# Designing an antibody against a HicA family toxin

The target is an addiction module toxin of the HicA family, from Cyanobacteriota.

Target sequence, whose residues carry no prefix: MPKKVRELKSILKQAGFTHKPAKGSHSKWKHPKLSTSIIIAGKDGDDAKSYLEKEVNEALEELNKIEQEEREEQEKKQE

Starting antibody Fv, numbered sequentially along its heavy (H:) and light (L:) chains: VH: QVQLVQSGAEVKKPGASVKVSCKASGYTFTSFLIHWVRQAPGQGLEWMGYIQPGDGDTKYHQNFKDRVTMTRDTSISTAYMELSRLRSDDTAVYYCARPDDGPRGLGIGAYWGQGTTVTVSS VL: DIVMSQSPSSLSASVGDRVTITCKSSQSLDFSGLSGFLFAWYQQKPGKSPKLLIYWASNRASGVPDRFSGSGSGTDFTLTISSLQPEDFATYYCQQSLDTITFGQGTKLEIK

A model of the two together, with the target as the first chain:
């Protein structure tokens, strides 16, 4: 079952993304640790397109990698 | 180093309101959601909602949305939860919580306040 | 809301025992080929705030001993404590975070 647009927005917000209005009814979602942004269109009750679910998934995986690397780097400084 | 310190215990009568504060330190306050969760005596955890301190955006669980208001003051890194029209079954410990960094923090979080006991009795 | 049903509601066990707690969600928590990231486990001792144990269904939070492990996907999730220690007697909660956030009803783990 596809996720709803509001569910993707909820996931992004919980993961530390912020958003601003973009062109039309779109919103642009950014995270300070990521260089790319995610554009979400559609009503909160709509099914999300699969490419959007994939983009959200990839952003979460990238954030996890970045934060794991930062934690490991801090541990090295304290050895 | 991340620390959430909540205001002290409250005793209220039915029909009153309560405003609980949660002062954050050790991190950039505007970068993380603050969740509010309550726990009635002997019961489980109940999520009430969250606030994004950076822009003040909120999301409330439907059971509370008519009675709860979540706010913040970014100048003192403090979040607030106000619950109105109190009933005896609002007696609970109220927690604020901040998620862990990034995707590890999906859900409520790794950092919790000490809890604020609110007792509603006639 | 997504209902999170824990089993058992309470459990008596001895130090050194292996314990398994399950949690079932009323709908799948899988997300575009990624499983478990909307699911977490918490530990709570009487009079204390909850403590995050497991995030993404299977990853231990910082400082959590490796005797705690989590697994599961879709609707079925499991927390395992491989050899109980005295400090592990507590109440355990599962949590989902798809849209609204809901917790299981809790599993109270008591000393036998």
């Amino acid at each position: 079952m596809p996720k709803k647009v509001r569910e993707l927005k909820s996931i992004l917000k919980q993961a530390g993304f912020t958003h601003k209005p973009a062109k039309g009814s779109h919103s642009k979602w950014k995270h300070p640790k990521l260089s790319t942004s995610i554009i979400i269109a559609g009503k909160d009750g709509d099914d999300a397109k699969s490419y959007l679910e994939k983009e959200v998934n990839e952003a979460l995986e990238e954030l996890n990698k970045i934060e794991q690397e930062e934690r490991e780097e801090q541990e090295k400084k304290q050895e | 180093q991340v620390q959430l310190v909540q205001s002290g215990a409250e005793v209220k009568k039915p029909g009153a309101s309560v405003k609980v504060s949660c002062k954050a330190s050790g991190y950039t306050f505007t970068s993380f959601l603050i969740h509010w969760v309550r726990q009635a005596p002997g019961q489980g955890l109940e999520w009430m909602g969250y606030i994004q301190p950076g822009d003040g955006d909120t999301k409330y669980h439907q059971n509370f949305k008519d009675r709860v208001t979540m706010t913040r003051d970014t100048s003192i890194s403090t979040a607030y939860m106000e619950l109105s029209r109190l009933r005896s079954d609002d007696t609970a410990v109220y927690y604020c919580a901040r998620p862990d960094d990034g995707p590890r923090g999906l859900g409520i979080g790794a950092y919790w306040g000490q809890g604020t006991t609110v007792t509603v009795s006639s | 809301d997504i209902v999170m049903s824990q089993s058992p509601s309470s459990l008596s066990a001895s130090v050194g025992d292996r314990v398994t707690i399950t949690c079932k969600s009323s709908q799948s928590l899988d997300f575009s080929g990624l499983s478990g990231f909307l699911f977490a486990w918490y530990q709570q001792k009487p009079g204390k705030s909850p403590k995050l144990l497991i995030y993404w269904a299977s990853n231990r939070a910082s400082g959590v001993p490796d005797r705690f492990s989590g697994s599961g996907s879709g609707t079925d999730f499991t927390l395992t404590i491989s050899s109980l220690q005295p400090e592990d007697f507590a109440t355990y909660y599962c949590q989902q975070s798809l849209d609204t956030i809901t917790f299981g009803q809790g599993t109270k783990l008591e000393i036998k």

All structures and changes in binding here are computed predictions, and none is confirmed by measurement.

Trial 1. The mutations are F to W at position L:31, L to V at L:98 and D to Q at L:99. L:F31 nestles among K3, L8, I11, E53, V56 and N57, L:L98 touches K3 and E7, and L:D99 forms a salt bridge with R6. This sequence is predicted to bind far more loosely. No reliable pose emerges, so contacts cannot explain why.

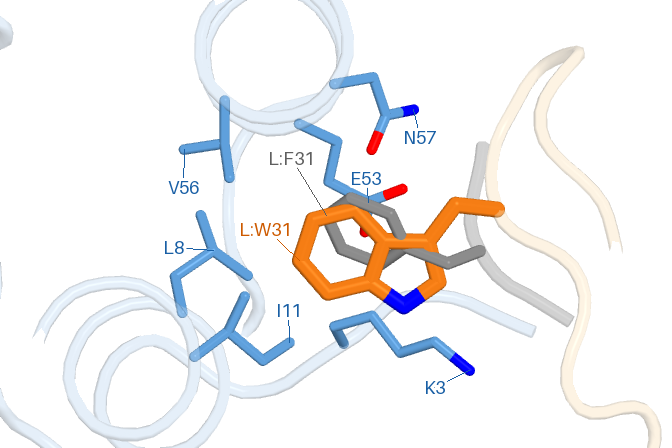
F to W at L:31 near K3, I11 and V56, with the old side chain gray, the new one orange and target residues blue. Each close-up shows one of several predicted models, with close polar atoms joined by dashes; the text goes by what most predictions agree on, which may be fewer bonds.

Trial 2. Next come L to E at position H:33, D to R at H:101 and F to V at L:31. H:L33 rests against K13 and Q14, H:D101 grazes E67, and L:F31 spans two helices. With these mutations, predicted affinity falls. H:E33 and L:V31 only brush the target, and H:R101 finds no stable partner. Valine is probably too small to replace the ring.

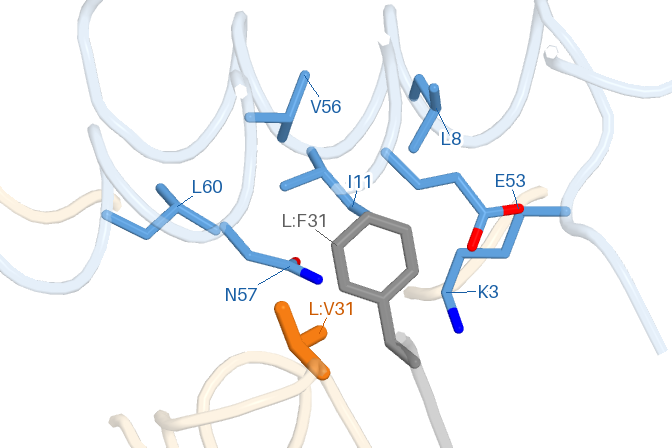
F to V at L:31, with target I11, N57 and L60.

Trial 3. This variant has L to N at position H:33, Y to E at H:50 and D to R at L:30. Both original heavy-chain residues touch K13, while L:D30 makes a backbone hydrogen bond with K3. Modelled recognition is much poorer. The pose is too uncertain to reveal a cause.

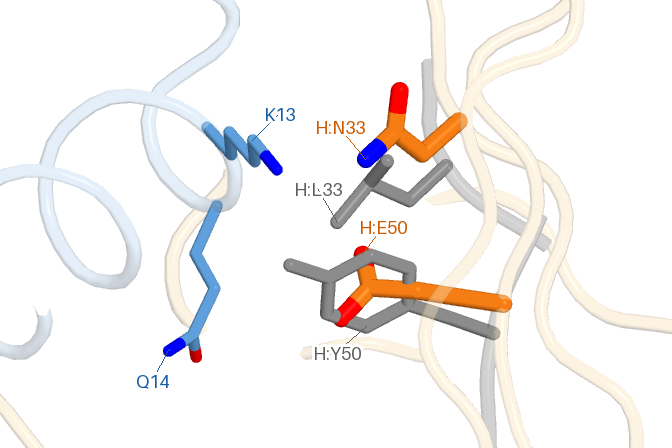
L to N at H:33 and Y to E at H:50, with target K13 and Q14.

Trial 4. The mutations are Q to N at position L:27, L to R at L:98 and D to R at L:99. All three original residues touch E7, L:Q27 only faintly. The sequence is expected to bind much more loosely. Both arginines pair with E7, but the R6 salt bridge disappears and L:R98 sits near the positive K3, which likely outweighs the gain.

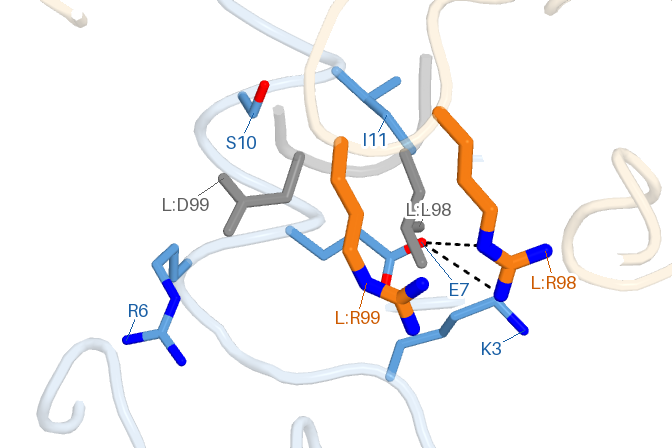
L to R at L:98 and D to R at L:99, with target K3, R6 and E7.

Trial 5. L to E at position H:33 and Y to K at H:50 replace two residues lying against K13. When you put them in, predicted affinity falls. H:E33 now only grazes K13, and H:K50 grazes S10. Nonpolar contact with the lysine's long carbon chain may matter more here than charge.

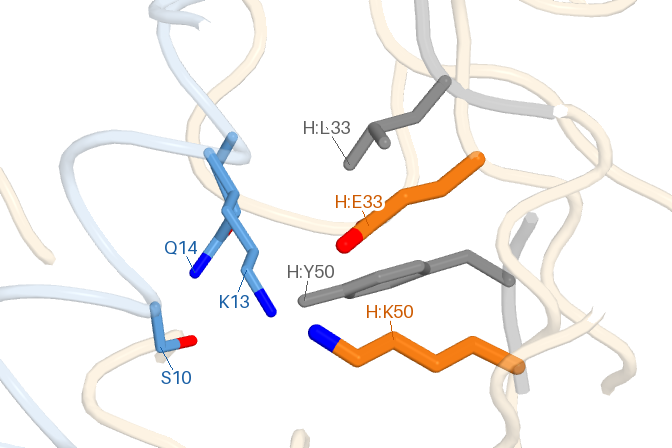
L to E at H:33 and Y to K at H:50, with target S10, K13 and Q14.

Trial 6. The mutations are D to N at position H:57, a salt-bridge partner of K13, and G to Y at H:107, which has a backbone hydrogen bond with Q14. Predicted recognition is about the same, and the starting design stays. Both interactions vanish, suggesting that neither is essential.

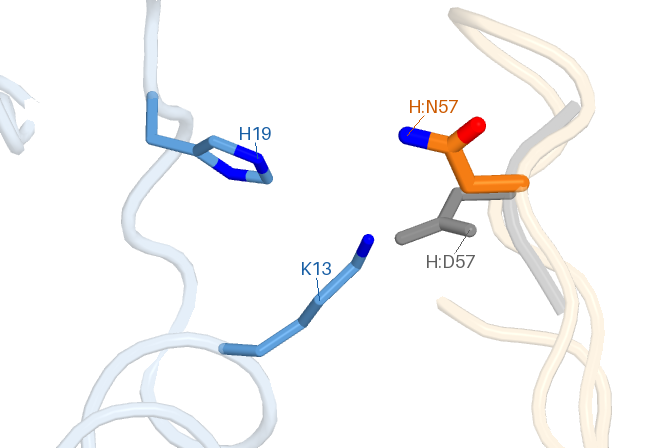
D to N at H:57, with target K13 and H19.

Trial 7. This trial combines L to R at position L:29, S to G at L:32 and L to D at L:98. L:L29 skims K3, L:S32 touches E53, and L:L98 lies against K3 and E7. The sequence is predicted to bind more loosely. L:R29 pairs with E7 and L:D98 with K3, but the aspartate also approaches the negative E7. Repulsion and lost packing may cost more than the bridges return.

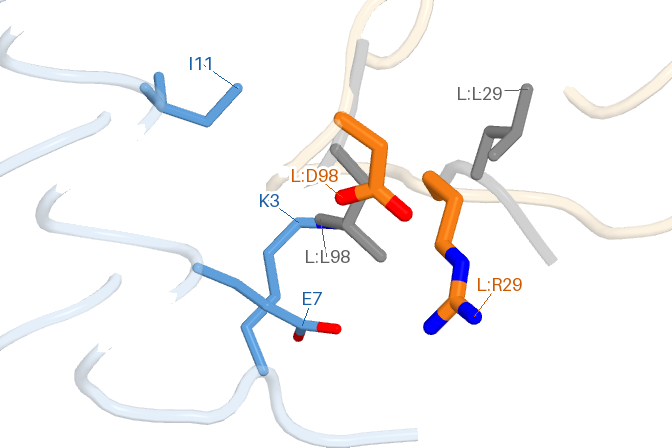
L to D at L:98 and L to R at L:29, with target K3, E7 and I11.

Trial 8. The mutations are Y to W at position H:50, beside K13, plus L to H at L:98 and D to Y at L:99, which together cover K3, R6 and E7. Computed affinity falls. H:W50 still touches K13, and L:H98 hydrogen-bonds to K3 and E7. L:Y99 lies against R6 but cannot form a salt bridge, a plausible cause.

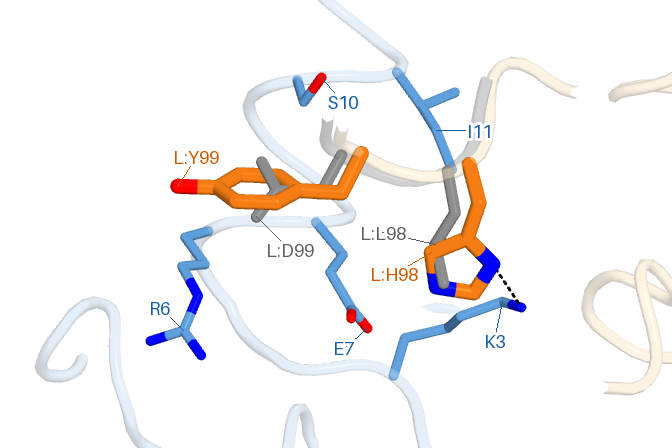
D to Y at L:99 and L to H at L:98, with target K3, R6, E7 and S10.

Trial 9. P to L at position H:99 changes a residue with no lasting target contact, and D to Q at L:99 changes the partner of R6. In this variant, predicted recognition is far poorer. Without a dependable pose, lost charge and an altered loop shape both remain possible reasons.

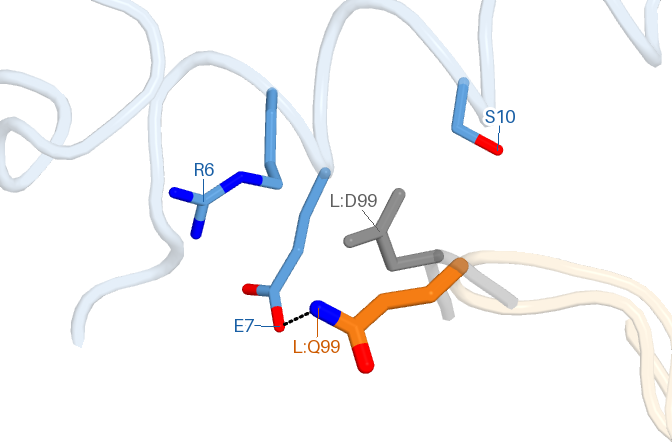
D to Q at L:99, with target R6, E7 and S10.

Trial 10. Here the mutations are G to F at position H:102, P to E at H:103 and I to T at L:101. H:G102 grazes A15 and E67, H:P103 meets L63 and N64, and L:I101 skims Q14. The sequence is predicted to bind about as tightly and is not kept. H:F102 gains contact with E67 and R71, perhaps offset by repulsion between H:E103 and E67.

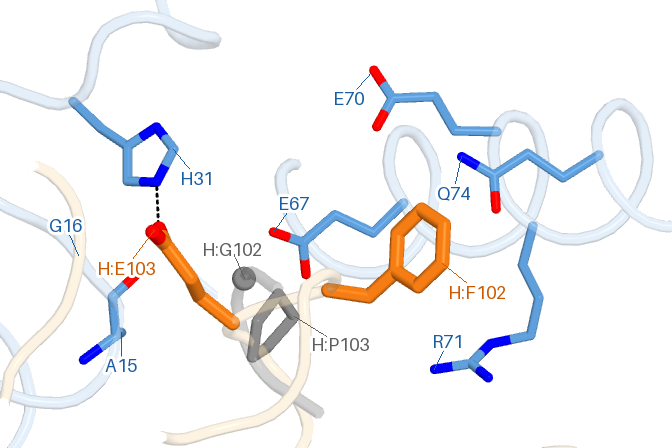
P to E at H:103 and G to F at H:102 near target A15, E67 and R71, with the old binder overlaid on the new pose.

Trial 11. The mutations are S to K at position L:28, which has a backbone hydrogen bond with K3, and D to L at L:99, which pairs with R6. With these in place, predicted affinity drops. L:K28 keeps its bond, and L:L99 preserves the packing and a backbone bond with S10. The missing R6 salt bridge is the leading suspect.

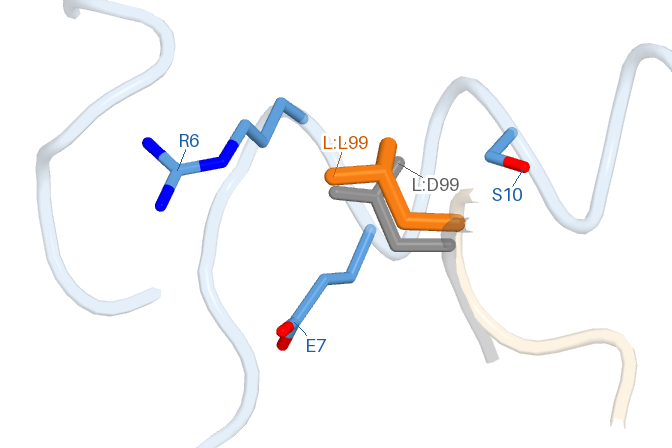
D to L at L:99, with target R6, E7 and S10.

Trial 12. This variant has Q to N at position H:52, G to F at H:54 and P to V at H:103. Of the originals, only H:P103 steadily touches the target, at L63 and N64. Predicted recognition is better, making this the best design so far. H:V103 adds contact with L60 and a backbone hydrogen bond with E67, H:F54 meets T18, and H:N52 brushes G16 through T18. Valine offers a backbone NH that proline lacks, which may help, though the credit could be shared.

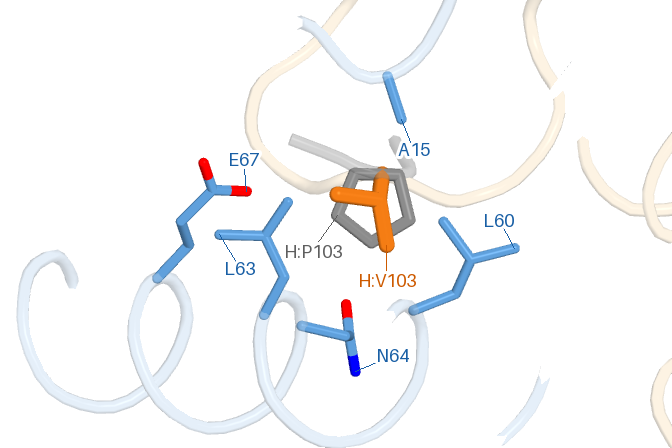
P to V at H:103, with target L60, L63, N64 and E67.

Trial 13. On that new background come N to Q at position H:52, R to P at H:104 and L to I at L:34. H:N52 skims G16 through T18, H:R104 grazes N64, and L:L34 touches N57 and L60. The sequence is expected to bind more loosely. H:P104 loses touch with the target, and L:I34 trades L60 for E61. Proline may constrain the loop unfavorably.

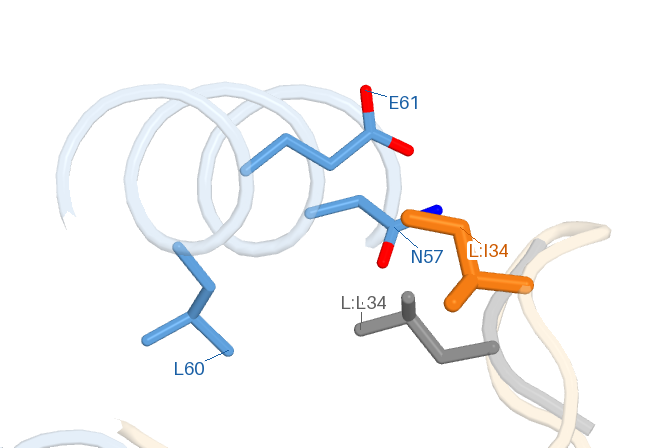
L to I at L:34, with target N57, L60 and E61.

Trial 14. The mutations are D to F at position H:100, which has no regular target partner, and S to K at L:32, now linked to N57 by a backbone hydrogen bond. Predicted affinity rises, and both carry forward. L:K32 lies along E53 and N57 and forms a salt bridge with E53. That charge match is a likely contributor, although H:F100, still out of contact, could act indirectly.

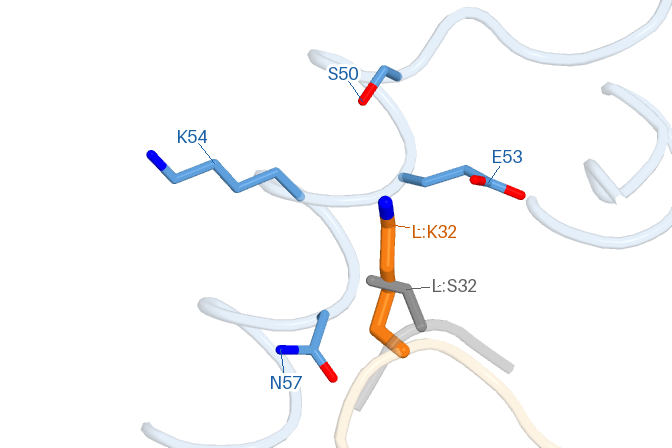
S to K at L:32, with target E53, K54 and N57.

Trial 15. Next are K to Y at position L:32, L to N at L:98 and D to T at L:99. L:K32 pairs with E53, L:L98 touches K3, E7 and I11, and L:D99 pairs with R6. Modelled recognition is poorer than for the best design so far. L:Y32 still meets E53, and L:N98 hydrogen-bonds to E7, but these probably cannot replace the lost salt bridges and leucine packing.

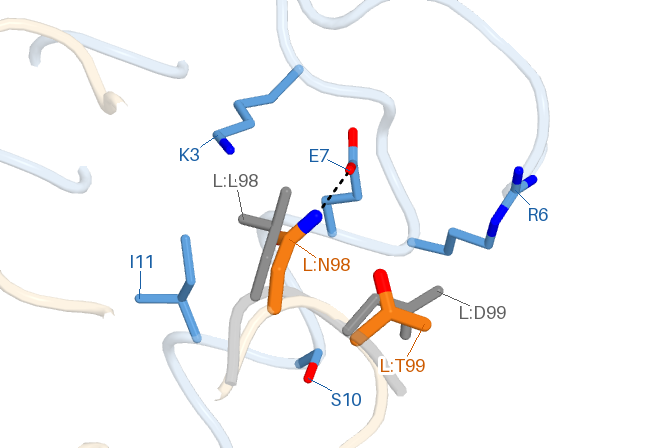
L to N at L:98 and D to T at L:99, with target K3, R6, E7 and S10.

Trial 16. The mutations are F to G at position H:54, R to P at H:104 and L to I at L:34. H:F54 currently has no stable contact, H:R104 lies against R71, and L:L34 touches L60 and E61. This sequence is predicted to bind far more loosely. H:P104 settles against A15 and L60, while H:V103 loses L60 and H:L106 loses A15. Again, proline may be distorting the loop.

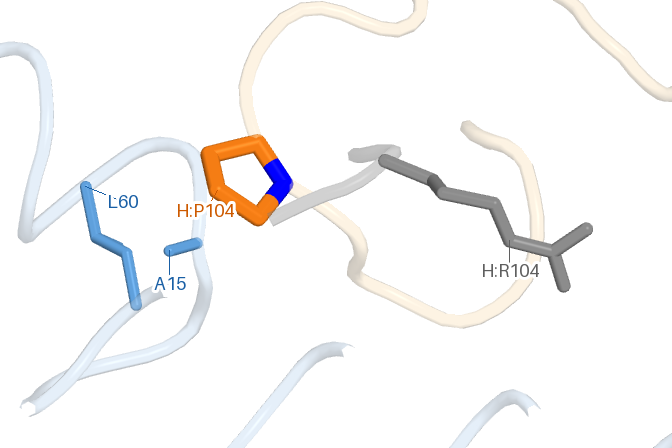
R to P at H:104 near target A15 and L60, with the old binder overlaid on the new pose.

Trial 17. This trial combines I to S at position H:108, S to N at L:28 and L to I at L:34. H:I108 has no lasting target contact, L:S28 has a backbone bond with K3, and L:L34 touches L60 and E61. When you put these in, predicted affinity rises, and all are kept. L:N28 retains the K3 bond, while H:S108 and L:I34 make no firm contact. Elsewhere, H:F54 reaches P32 and H:D55 reaches T18, but the contacts do not clearly explain the gain.

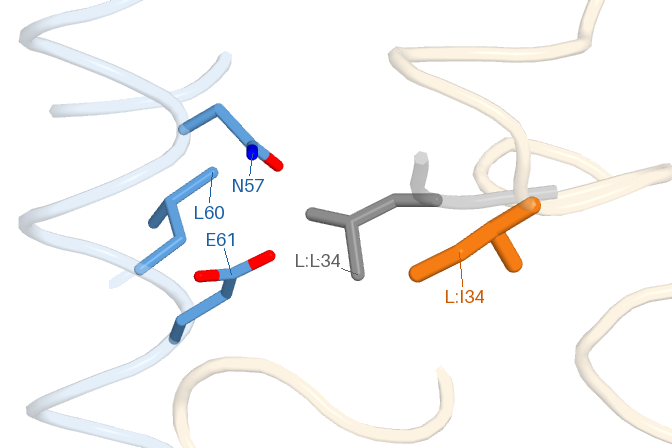
L to I at L:34, with target N57, L60 and E61.

The best design overall combines the mutations of trials 12, 14 and 17. It is predicted to bind far better than the start, with a confidently modelled interface.

Final sequence: VH: QVQLVQSGAEVKKPGASVKVSCKASGYTFTSFLIHWVRQAPGQGLEWMGYINPFDGDTKYHQNFKDRVTMTRDTSISTAYMELSRLRSDDTAVYYCARPFDGVRGLGSGAYWGQGTTVTVSS VL: DIVMSQSPSSLSASVGDRVTITCKSSQNLDFKGISGFLFAWYQQKPGKSPKLLIYWASNRASGVPDRFSGSGSGTDFTLTISSLQPEDFATYYCQQSLDTITFGQGTKLEIK

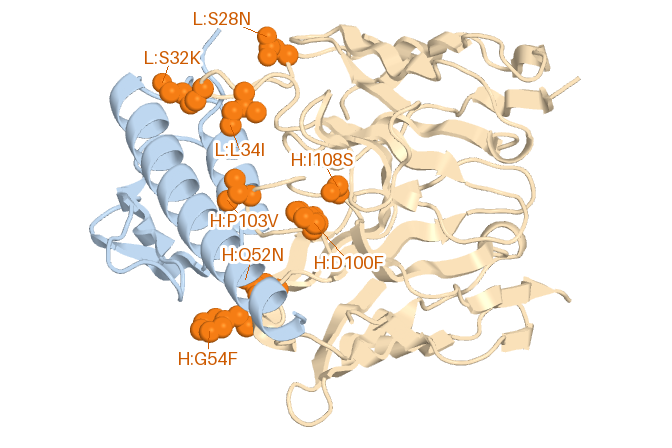
The final complex, with the target pale blue, the binder pale orange and side chains that differ from the start as orange spheres.

## What this target wants from a binder

Every trial changes several residues, so preferences at single positions are inferences.

On the light chain, the predictions favor aspartate at L:99 to pair with R6, leucine at L:98 against K3 and E7, and phenylalanine at L:31 against the nonpolar L8, V56 and L60. Every variant replacing one of these is predicted to bind worse. Lysine at L:32 appears to suit the acidic E53, although the final model shows packing there without the salt bridge.

On the heavy chain, they favor keeping H:L33 and H:Y50 around K13 and Q14. Nonpolar side chains also appear to suit H:103, where valine meets L60 and L63, and H:54, where phenylalanine meets T18 and P32.

The predictions argue against proline at H:104, against removing the negative charge at L:99, and against trading close packing for charge. That last caution applies especially where K3, R6 and E7 cluster, since a side chain attracted to one can be repelled by its neighbor.